Mutational analysis of a minibinder against 3-dehydroquinate dehydratase

The target is bacterial 3-dehydroquinate dehydratase: MAGKKKVLVLNGPNLNLLGKRQPEIYGHLSLEQINKQIRALAKELGVNVEIRQSNNEGELVTWIQEAPKQFRAIVINPAAYTHSSVALRDAITAAGLPTIEVHISNIYRREEFRKHSYIAGAAVGQIAGFGVQSYLLGLRAAAELL

The starting minibinder is: ESEIKVKKKGKLKGSDYEVLEVSLEKKKINGEDQYVLHVEYDDKGKKEELYIFFKDKEELKKLAEKELGVPL

A model of the two together, with the target as the first chain:
């Protein structure tokens, strides 16, 4: 049996406020409650995960750059940086890890600027509109790519 | 552009969500071919939508069948 592989789960700005803001769009679960489900699934799948959140674009960029040292794949919810961050896109491309972009909400039914993802060009796939299950499906997809 | 639609009732795997419609199509997004799985499902009387985009068709089909219970 191959040894366990490690997946980095990244959460962009304002995701630390999940469960408090706009629950009709993002649901009622806190990020910590979502992370508990992600960790439980990781255990079921036999993969290791590390989960991080930052409001700082530069910190996310650096984490992505460093990810190949420890991780074999990335699952990222870039939040608002989805629609603006060439820096995250370039970091993902440079890191060379298979990357799954995830969104809790269906970004394709919101404002026009939210319909465009800078991350999608660098990611191998995107999952949107499945609530917390977007993260879980993202982790399952990432695990299949290891 | 190919399209697959599944209109039979059934649940998304591991949930109480009833599948209403599933389609798979190839789209060009930012100059690259991607495969788009679109699932309409019912959540306690409310119609919801799930979008999955993958560059690799076979990985998307595998994900759909294995993890959603939606054969393509």
């Amino acid at each position: 049996m191959a040894g366990k592989k490690k997946v980095l789960v990244l959460n962009g700005p304002n995701l630390n406020l999940l469960g408090k803001r706009q629950p009709e769009i993002y649901g009622h679960l806190s990020l910590e409650q979502i992370n508990k489900q992600i960790r439980a699934l990781a255990k079921e799948l036999g993969v290791n995960v590390e989960i991080r959140q930052s409001n700082n674009e530069g910190e996310l960029v650096t984490w992505i750059q460093e990810a190949p040292k420890q991780f074999r794949a990335i699952v990222i919810n870039p939040a608002a940086y989805t629609h603006s961050s060439v820096a995250l896109r370039d970091a993902i491309t440079a890191a060379g890890l298979p990357t799954i972009e995830v969104h809790i909400s269906n970004i394709y039914r919101r404002e026009e600027f939210r319909k465009h993802s800078y991350i999608a060009g660098a990611a191998v796939g995107q999952i949107a509109g499945f609530g917390v299950q977007s993260y879980l499906l993202g982790l399952r997809a990432a695990a299949e790519l290891l | 552009e190919s399209e697959i639609k599944v209109k039979k009732k059934g649940k998304l795997k591991g949930s109480d969500y009833e599948v209403l419609e599933v389609s798979l199509e190839k789209k060009k997004i930012n100059g690259e071919d991607q495969y788009v799985l679109h699932v309409e499902y019912d959540d306690k009387g409310k119609k919801e939508e799930l979008y999955i985009f993958f560059k690799d068709k076979e990985e998307l089909k595998k994900l759909a069948e294995k993890e959603l219970g939606v054969p393509l």

All structures and changes in binding described here are computational predictions, not laboratory measurements.

The mutant V6K+F53Q outperforms the starting design in silico and becomes the parent. In the binder's third strand, Q53 gives up the phenylalanine's contact with target Y108 but still lies against target Q126 and keeps their backbone hydrogen bond. A polar side chain may suit that polar neighbor, although the contacts do not clearly explain the gain. Loop position 6 has no stable target contact before or after.

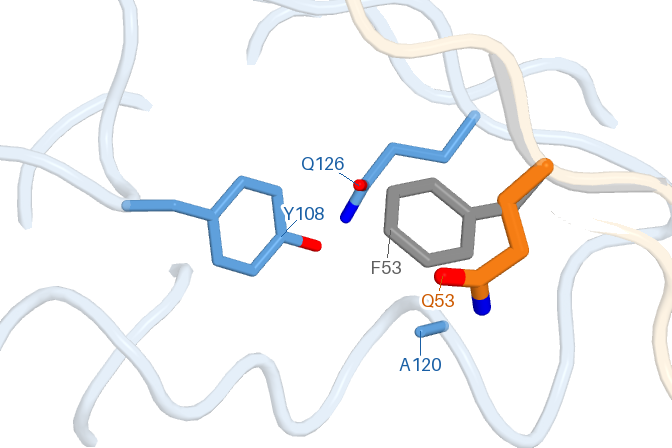
F53Q near target Y108, A120 and Q126, with the old side chain gray, the new one orange and target residues blue. Dashes in these pictures mark polar contacts in a single prediction; the text goes by what most predictions agree on, which may be fewer bonds.

E67L+V70T underperforms the parent by a wide margin. In the binder's helix, L67 still touches target L137 but loses the glutamate's salt bridge to target R140, a likely cost. Binder L68 also loses target F130 and L137, while loop position 70 stays off the interface.

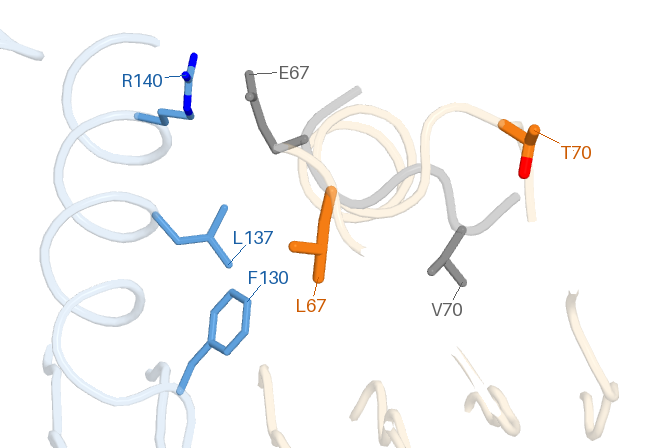
E67L+V70T with target F130, L137 and R140.

Y17Q+Y51S underperforms. Loop residue Q17 only grazes target F130, where the tyrosine rested. Strand residue S51 keeps its backbone hydrogen bond to target A128 but no longer reaches N106 or Y108. The loss of either aromatic ring could be responsible.

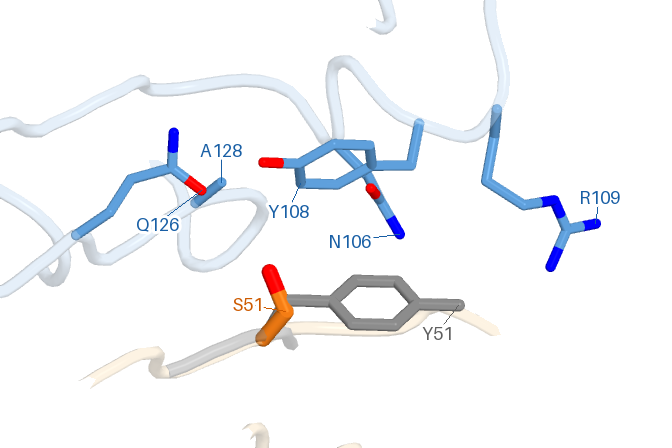
Y51S with target N106, Y108 and A128.

N30D+E59I outperforms the parent and is carried forward. Loop residue N30 only brushes target R89, whereas the negatively charged D30 forms a salt bridge with it. In the helix, I59 settles against target L145, a hydrophobic residue the glutamate scarcely touches. Either match may outweigh the lost salt bridge between binder K66 and target E144.

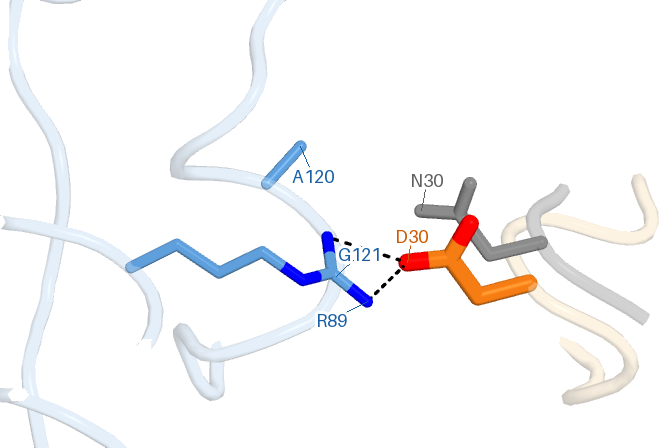
N30D with target R89, A120 and G121.

L50F+F54M outperforms in silico, giving a new parent. In the third strand, the larger F50 covers target G129 as well as F130. The flexible M54 retains target I100, G125 and A141 while releasing V124 and I127. Binder E49 also gains a hydrogen bond to target N106. A better hydrophobic fit is plausible, but neither mutation can be credited alone.

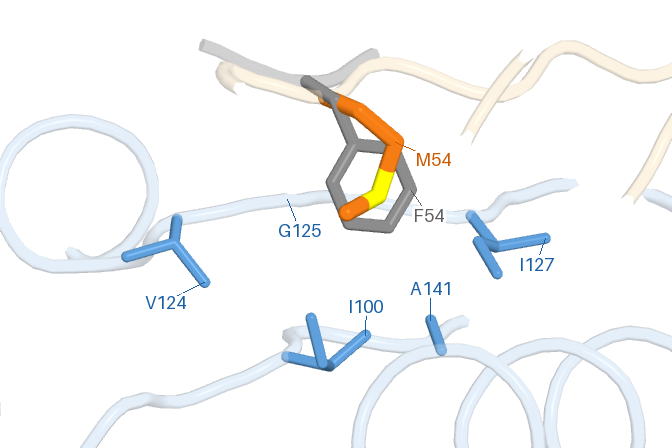
F54M with target I100, V124, G125, I127 and A141.

With Q34V+L63I, the design underperforms. Position 34, in the second strand, loses its faint contacts around target V124. Helix position 63 shifts from target R140 to A141, which binder I59 no longer touches. The β-branched isoleucine may disturb how the helix sits.

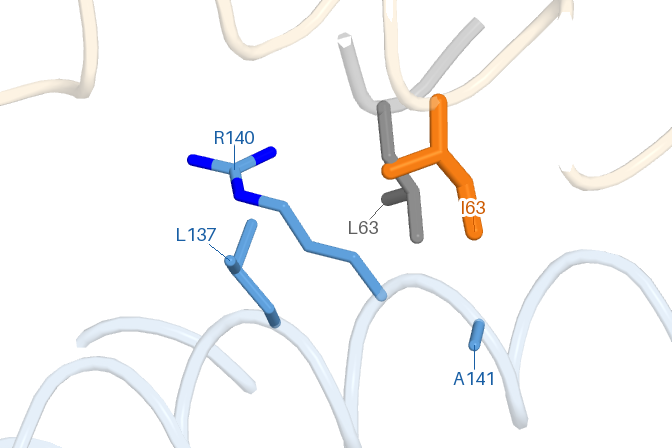
L63I with target L137, R140 and A141.

Y51H+I59Y underperforms the parent. H51 keeps the hydrogen bond to target Q126 but loses the one to Y108. Y59 retains the isoleucine's contacts and adds a hydrogen bond to the backbone of target A141, yet binder M54 loses both I100 and A141. The bulkier ring may unsettle this hydrophobic patch.

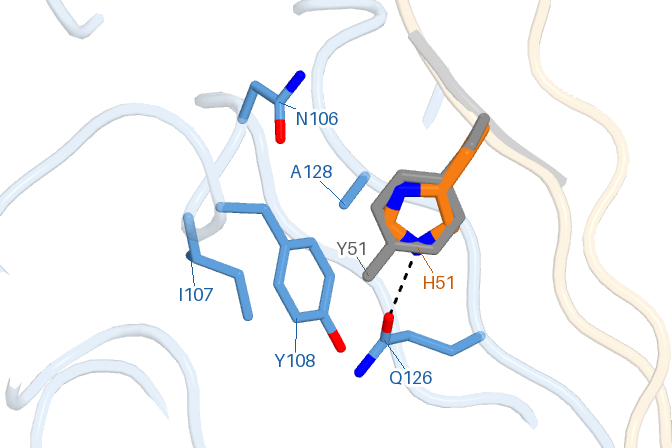
Y51H with target Y108, Q126 and A128.

The mutant Y51E+I59R underperforms in silico. E51 lacks the tyrosine's hydrogen bonds to target Y108 and Q126, and R59 keeps target L145 but loses A141 and E144. These charged side chains appear to be poor substitutes for aromatic and aliphatic packing.

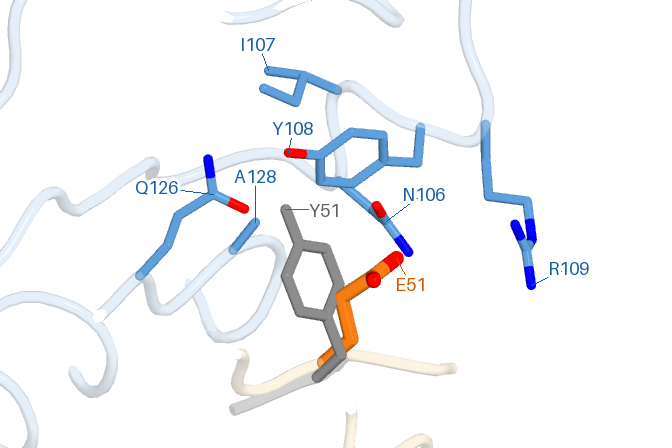
Y51E with target Y108, Q126 and A128.

D30Q+K62R performs on a par with the parent, which is retained. Q30 exchanges the salt bridge to target R89 for hydrogen bonds to R89 and the backbone of target S117 and G121, which may compensate. In the helix, R62 preserves the lysine's positive charge and its salt bridge to target E144.

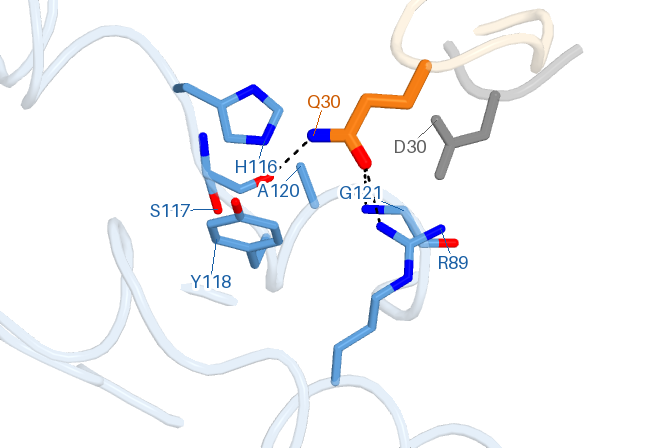
D30Q with target R89, S117 and G121.

Y17N+E67D leaves predicted binding about the same and is not kept. The shorter D67 still pairs with target R140, suggesting that charge matters more than length here. N17 loses target F130 at no evident cost, which hints that Y51S is the more damaging half of Y17Q+Y51S.

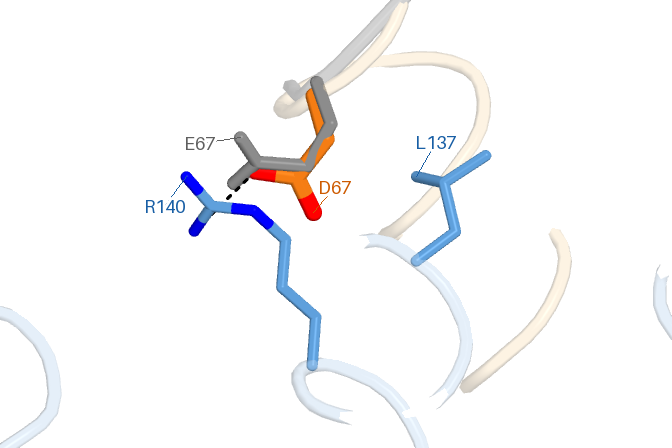
E67D with target L137 and R140.

M54R+I59L severely underperforms. The binder can no longer be placed reliably on the target, so its new contacts are unknown. In the parent, M54 sits among target I100, G125 and A141, with I59 alongside. Forcing a charge into this nonpolar site is a likelier cause than the conservative I59L, although the two are not separated.

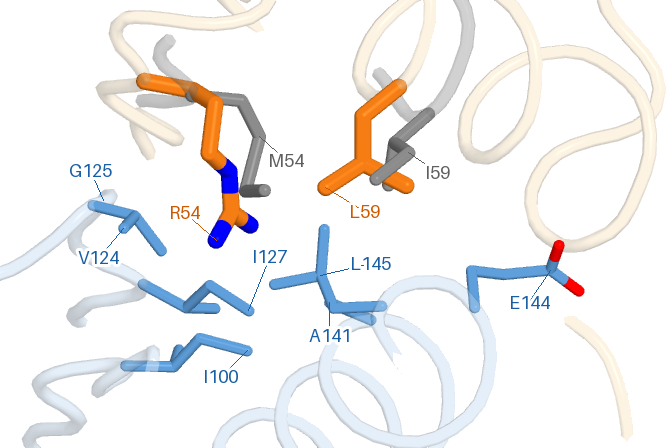
M54R+I59L with target I100, G125, A141 and L145.

Y41E+I59M underperforms by a large margin. In the second strand, E41 still meets target F130, but presents a carboxylate where the parent offers an aromatic ring. M59 loses target A141, binder M54 loses I100 and A141, and binder K13 approaches the like charge of target R140. Mismatched chemistry and looser packing may both contribute.

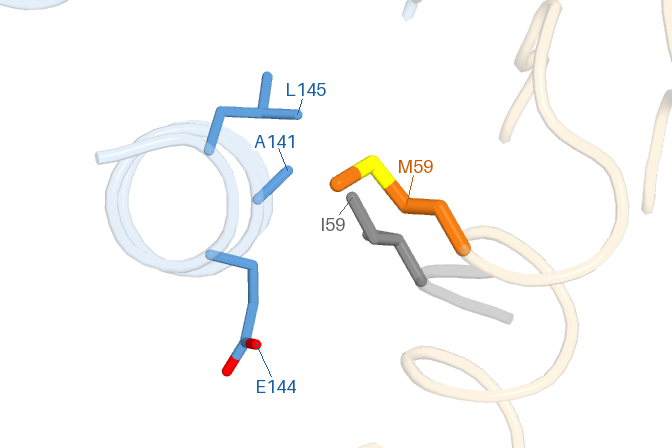
I59M with target A141, E144 and L145.

E49D+K62V roughly matches the parent and is not adopted. Strand residue D49 reproduces the glutamate's salt bridge to target R109 and hydrogen bond to target N106. V62 gives up the salt bridge to target E144, so that pairing appears dispensable.

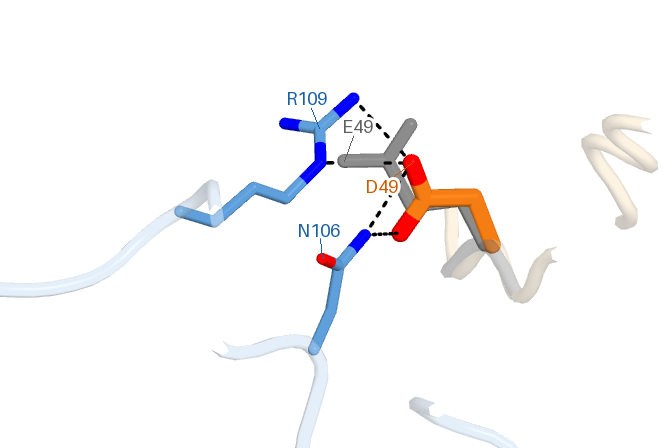
E49D with target N106 and R109.

Q53S+K55L is essentially neutral in silico, and the parent stands. S53 loses its packing against target Q126, and binder Y51 its packing against target Y108. However, S53 and loop residue L55 keep their backbone hydrogen bonds to target Q126 and V124, respectively. Those bonds need no particular side chain, which may explain the tolerance.

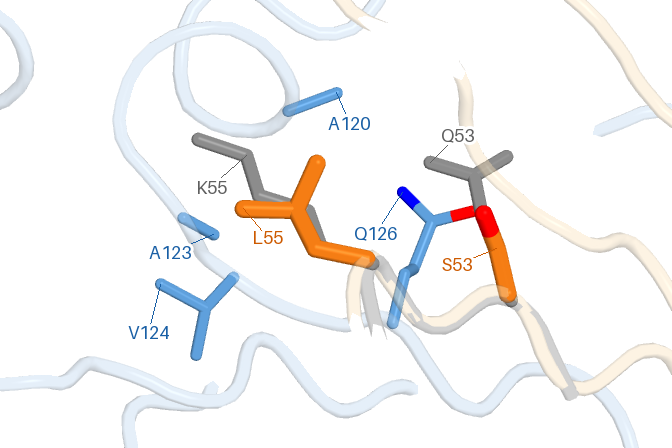
Q53S+K55L with target A120, A123, V124 and Q126.

D30L+E67L underperforms the parent. L30 only skims target A120 and G121, and L67 lies against target L137 instead of R140. The salt bridges to target R89 and R140 both disappear. Since Q30 and D67 are tolerated, the likely problem is that leucine offers these arginines neither a charge nor a side-chain hydrogen bond.

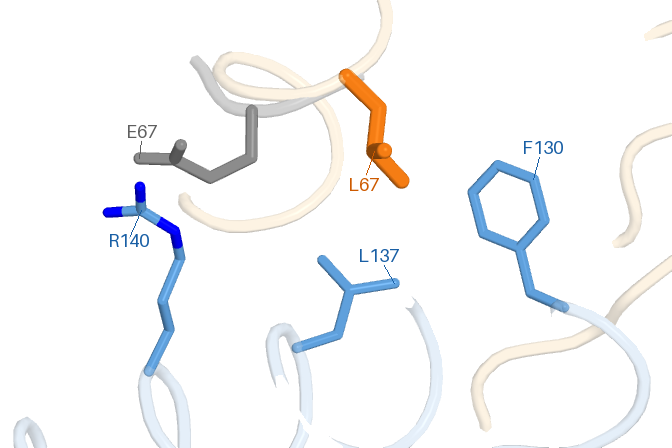
E67L with target F130, L137 and R140.

With F50Y+I52D, the design underperforms heavily, and no reliable binding arrangement is predicted. In the parent, F50 covers target G129 and F130, while I52 rests on target I127. An aspartate at this hydrophobic spot in the paired strand is probably costly, though the added hydroxyl of Y50 may also contribute.

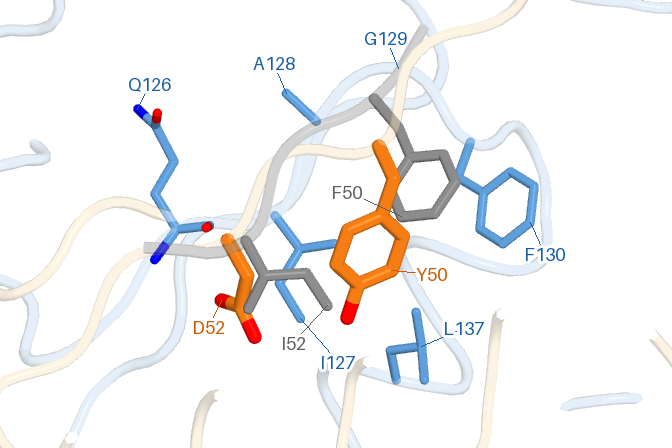
F50Y+I52D laid onto the parent's pose, with target I127, G129, F130 and L137.

Y17L+K55Y strongly underperforms in silico. L17 maintains contact with target F130, and Y55 keeps the backbone hydrogen bond to target V124 while also reaching A123. Binder M54 and I59 both lose target A141, but the contacts do not readily explain so large a decline.

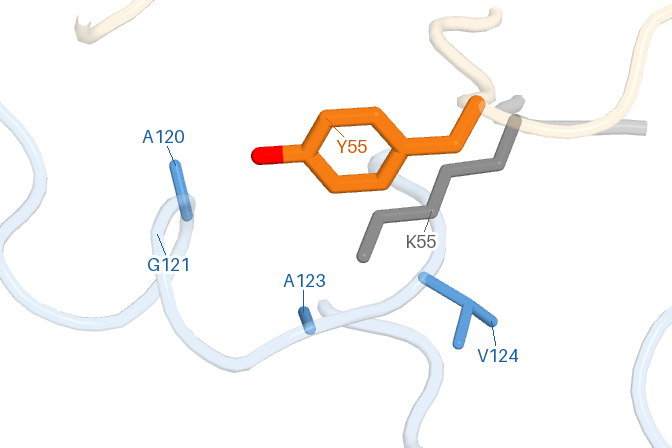
K55Y with target A120, G121, A123 and V124.

The best design overall carries V6K+N30D+L50F+F53Q+F54M+E59I. It far outperforms the starting design in silico, and its interface is predicted with confidence.

Its sequence is: ESEIKKKKKGKLKGSDYEVLEVSLEKKKIDGEDQYVLHVEYDDKGKKEEFYIQMKDKEILKKLAEKELGVPL

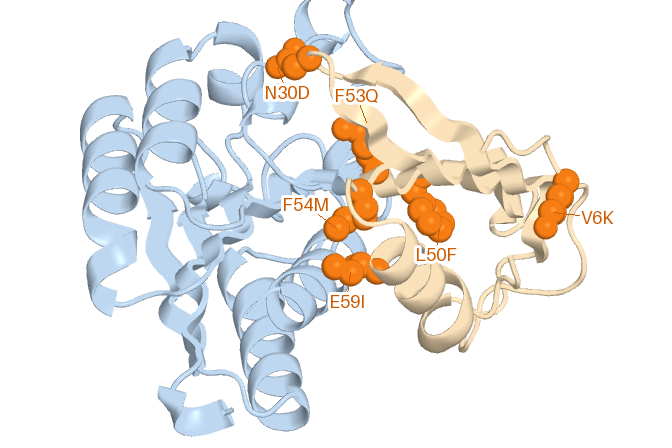
The final complex, with the target pale blue, the binder pale orange and side chains that differ from the start as orange spheres.

The predictions favor a binder that pairs a strand with the target, using backbone hydrogen bonds from binder positions 51, 53 and 55 to target A128, Q126 and V124. Tyrosine is preferred at binder position 51, where it both packs and hydrogen bonds with target Y108 and Q126, while position 53 accepts glutamine or serine. Nonpolar or aromatic side chains suit the hydrophobic surface: binder Y41 and F50 at target F130, binder I52 at target I127, binder M54 at target I100 and A141, and binder I59 at target A141 and L145.

Around this core, the predictions favor acidic residues at binder positions 30, 49 and 67, facing target R89, R109 and R140, with glutamine also tolerated at 30. The contacts of binder Y17 and K62 appear less important. Changes to avoid include charges at binder positions 41, 52, 54 and 59, leucine at 67, replacement of Y51, and possibly tyrosine at 55 or 59. Because every mutant carries two mutations, these preferences for single positions remain inferences.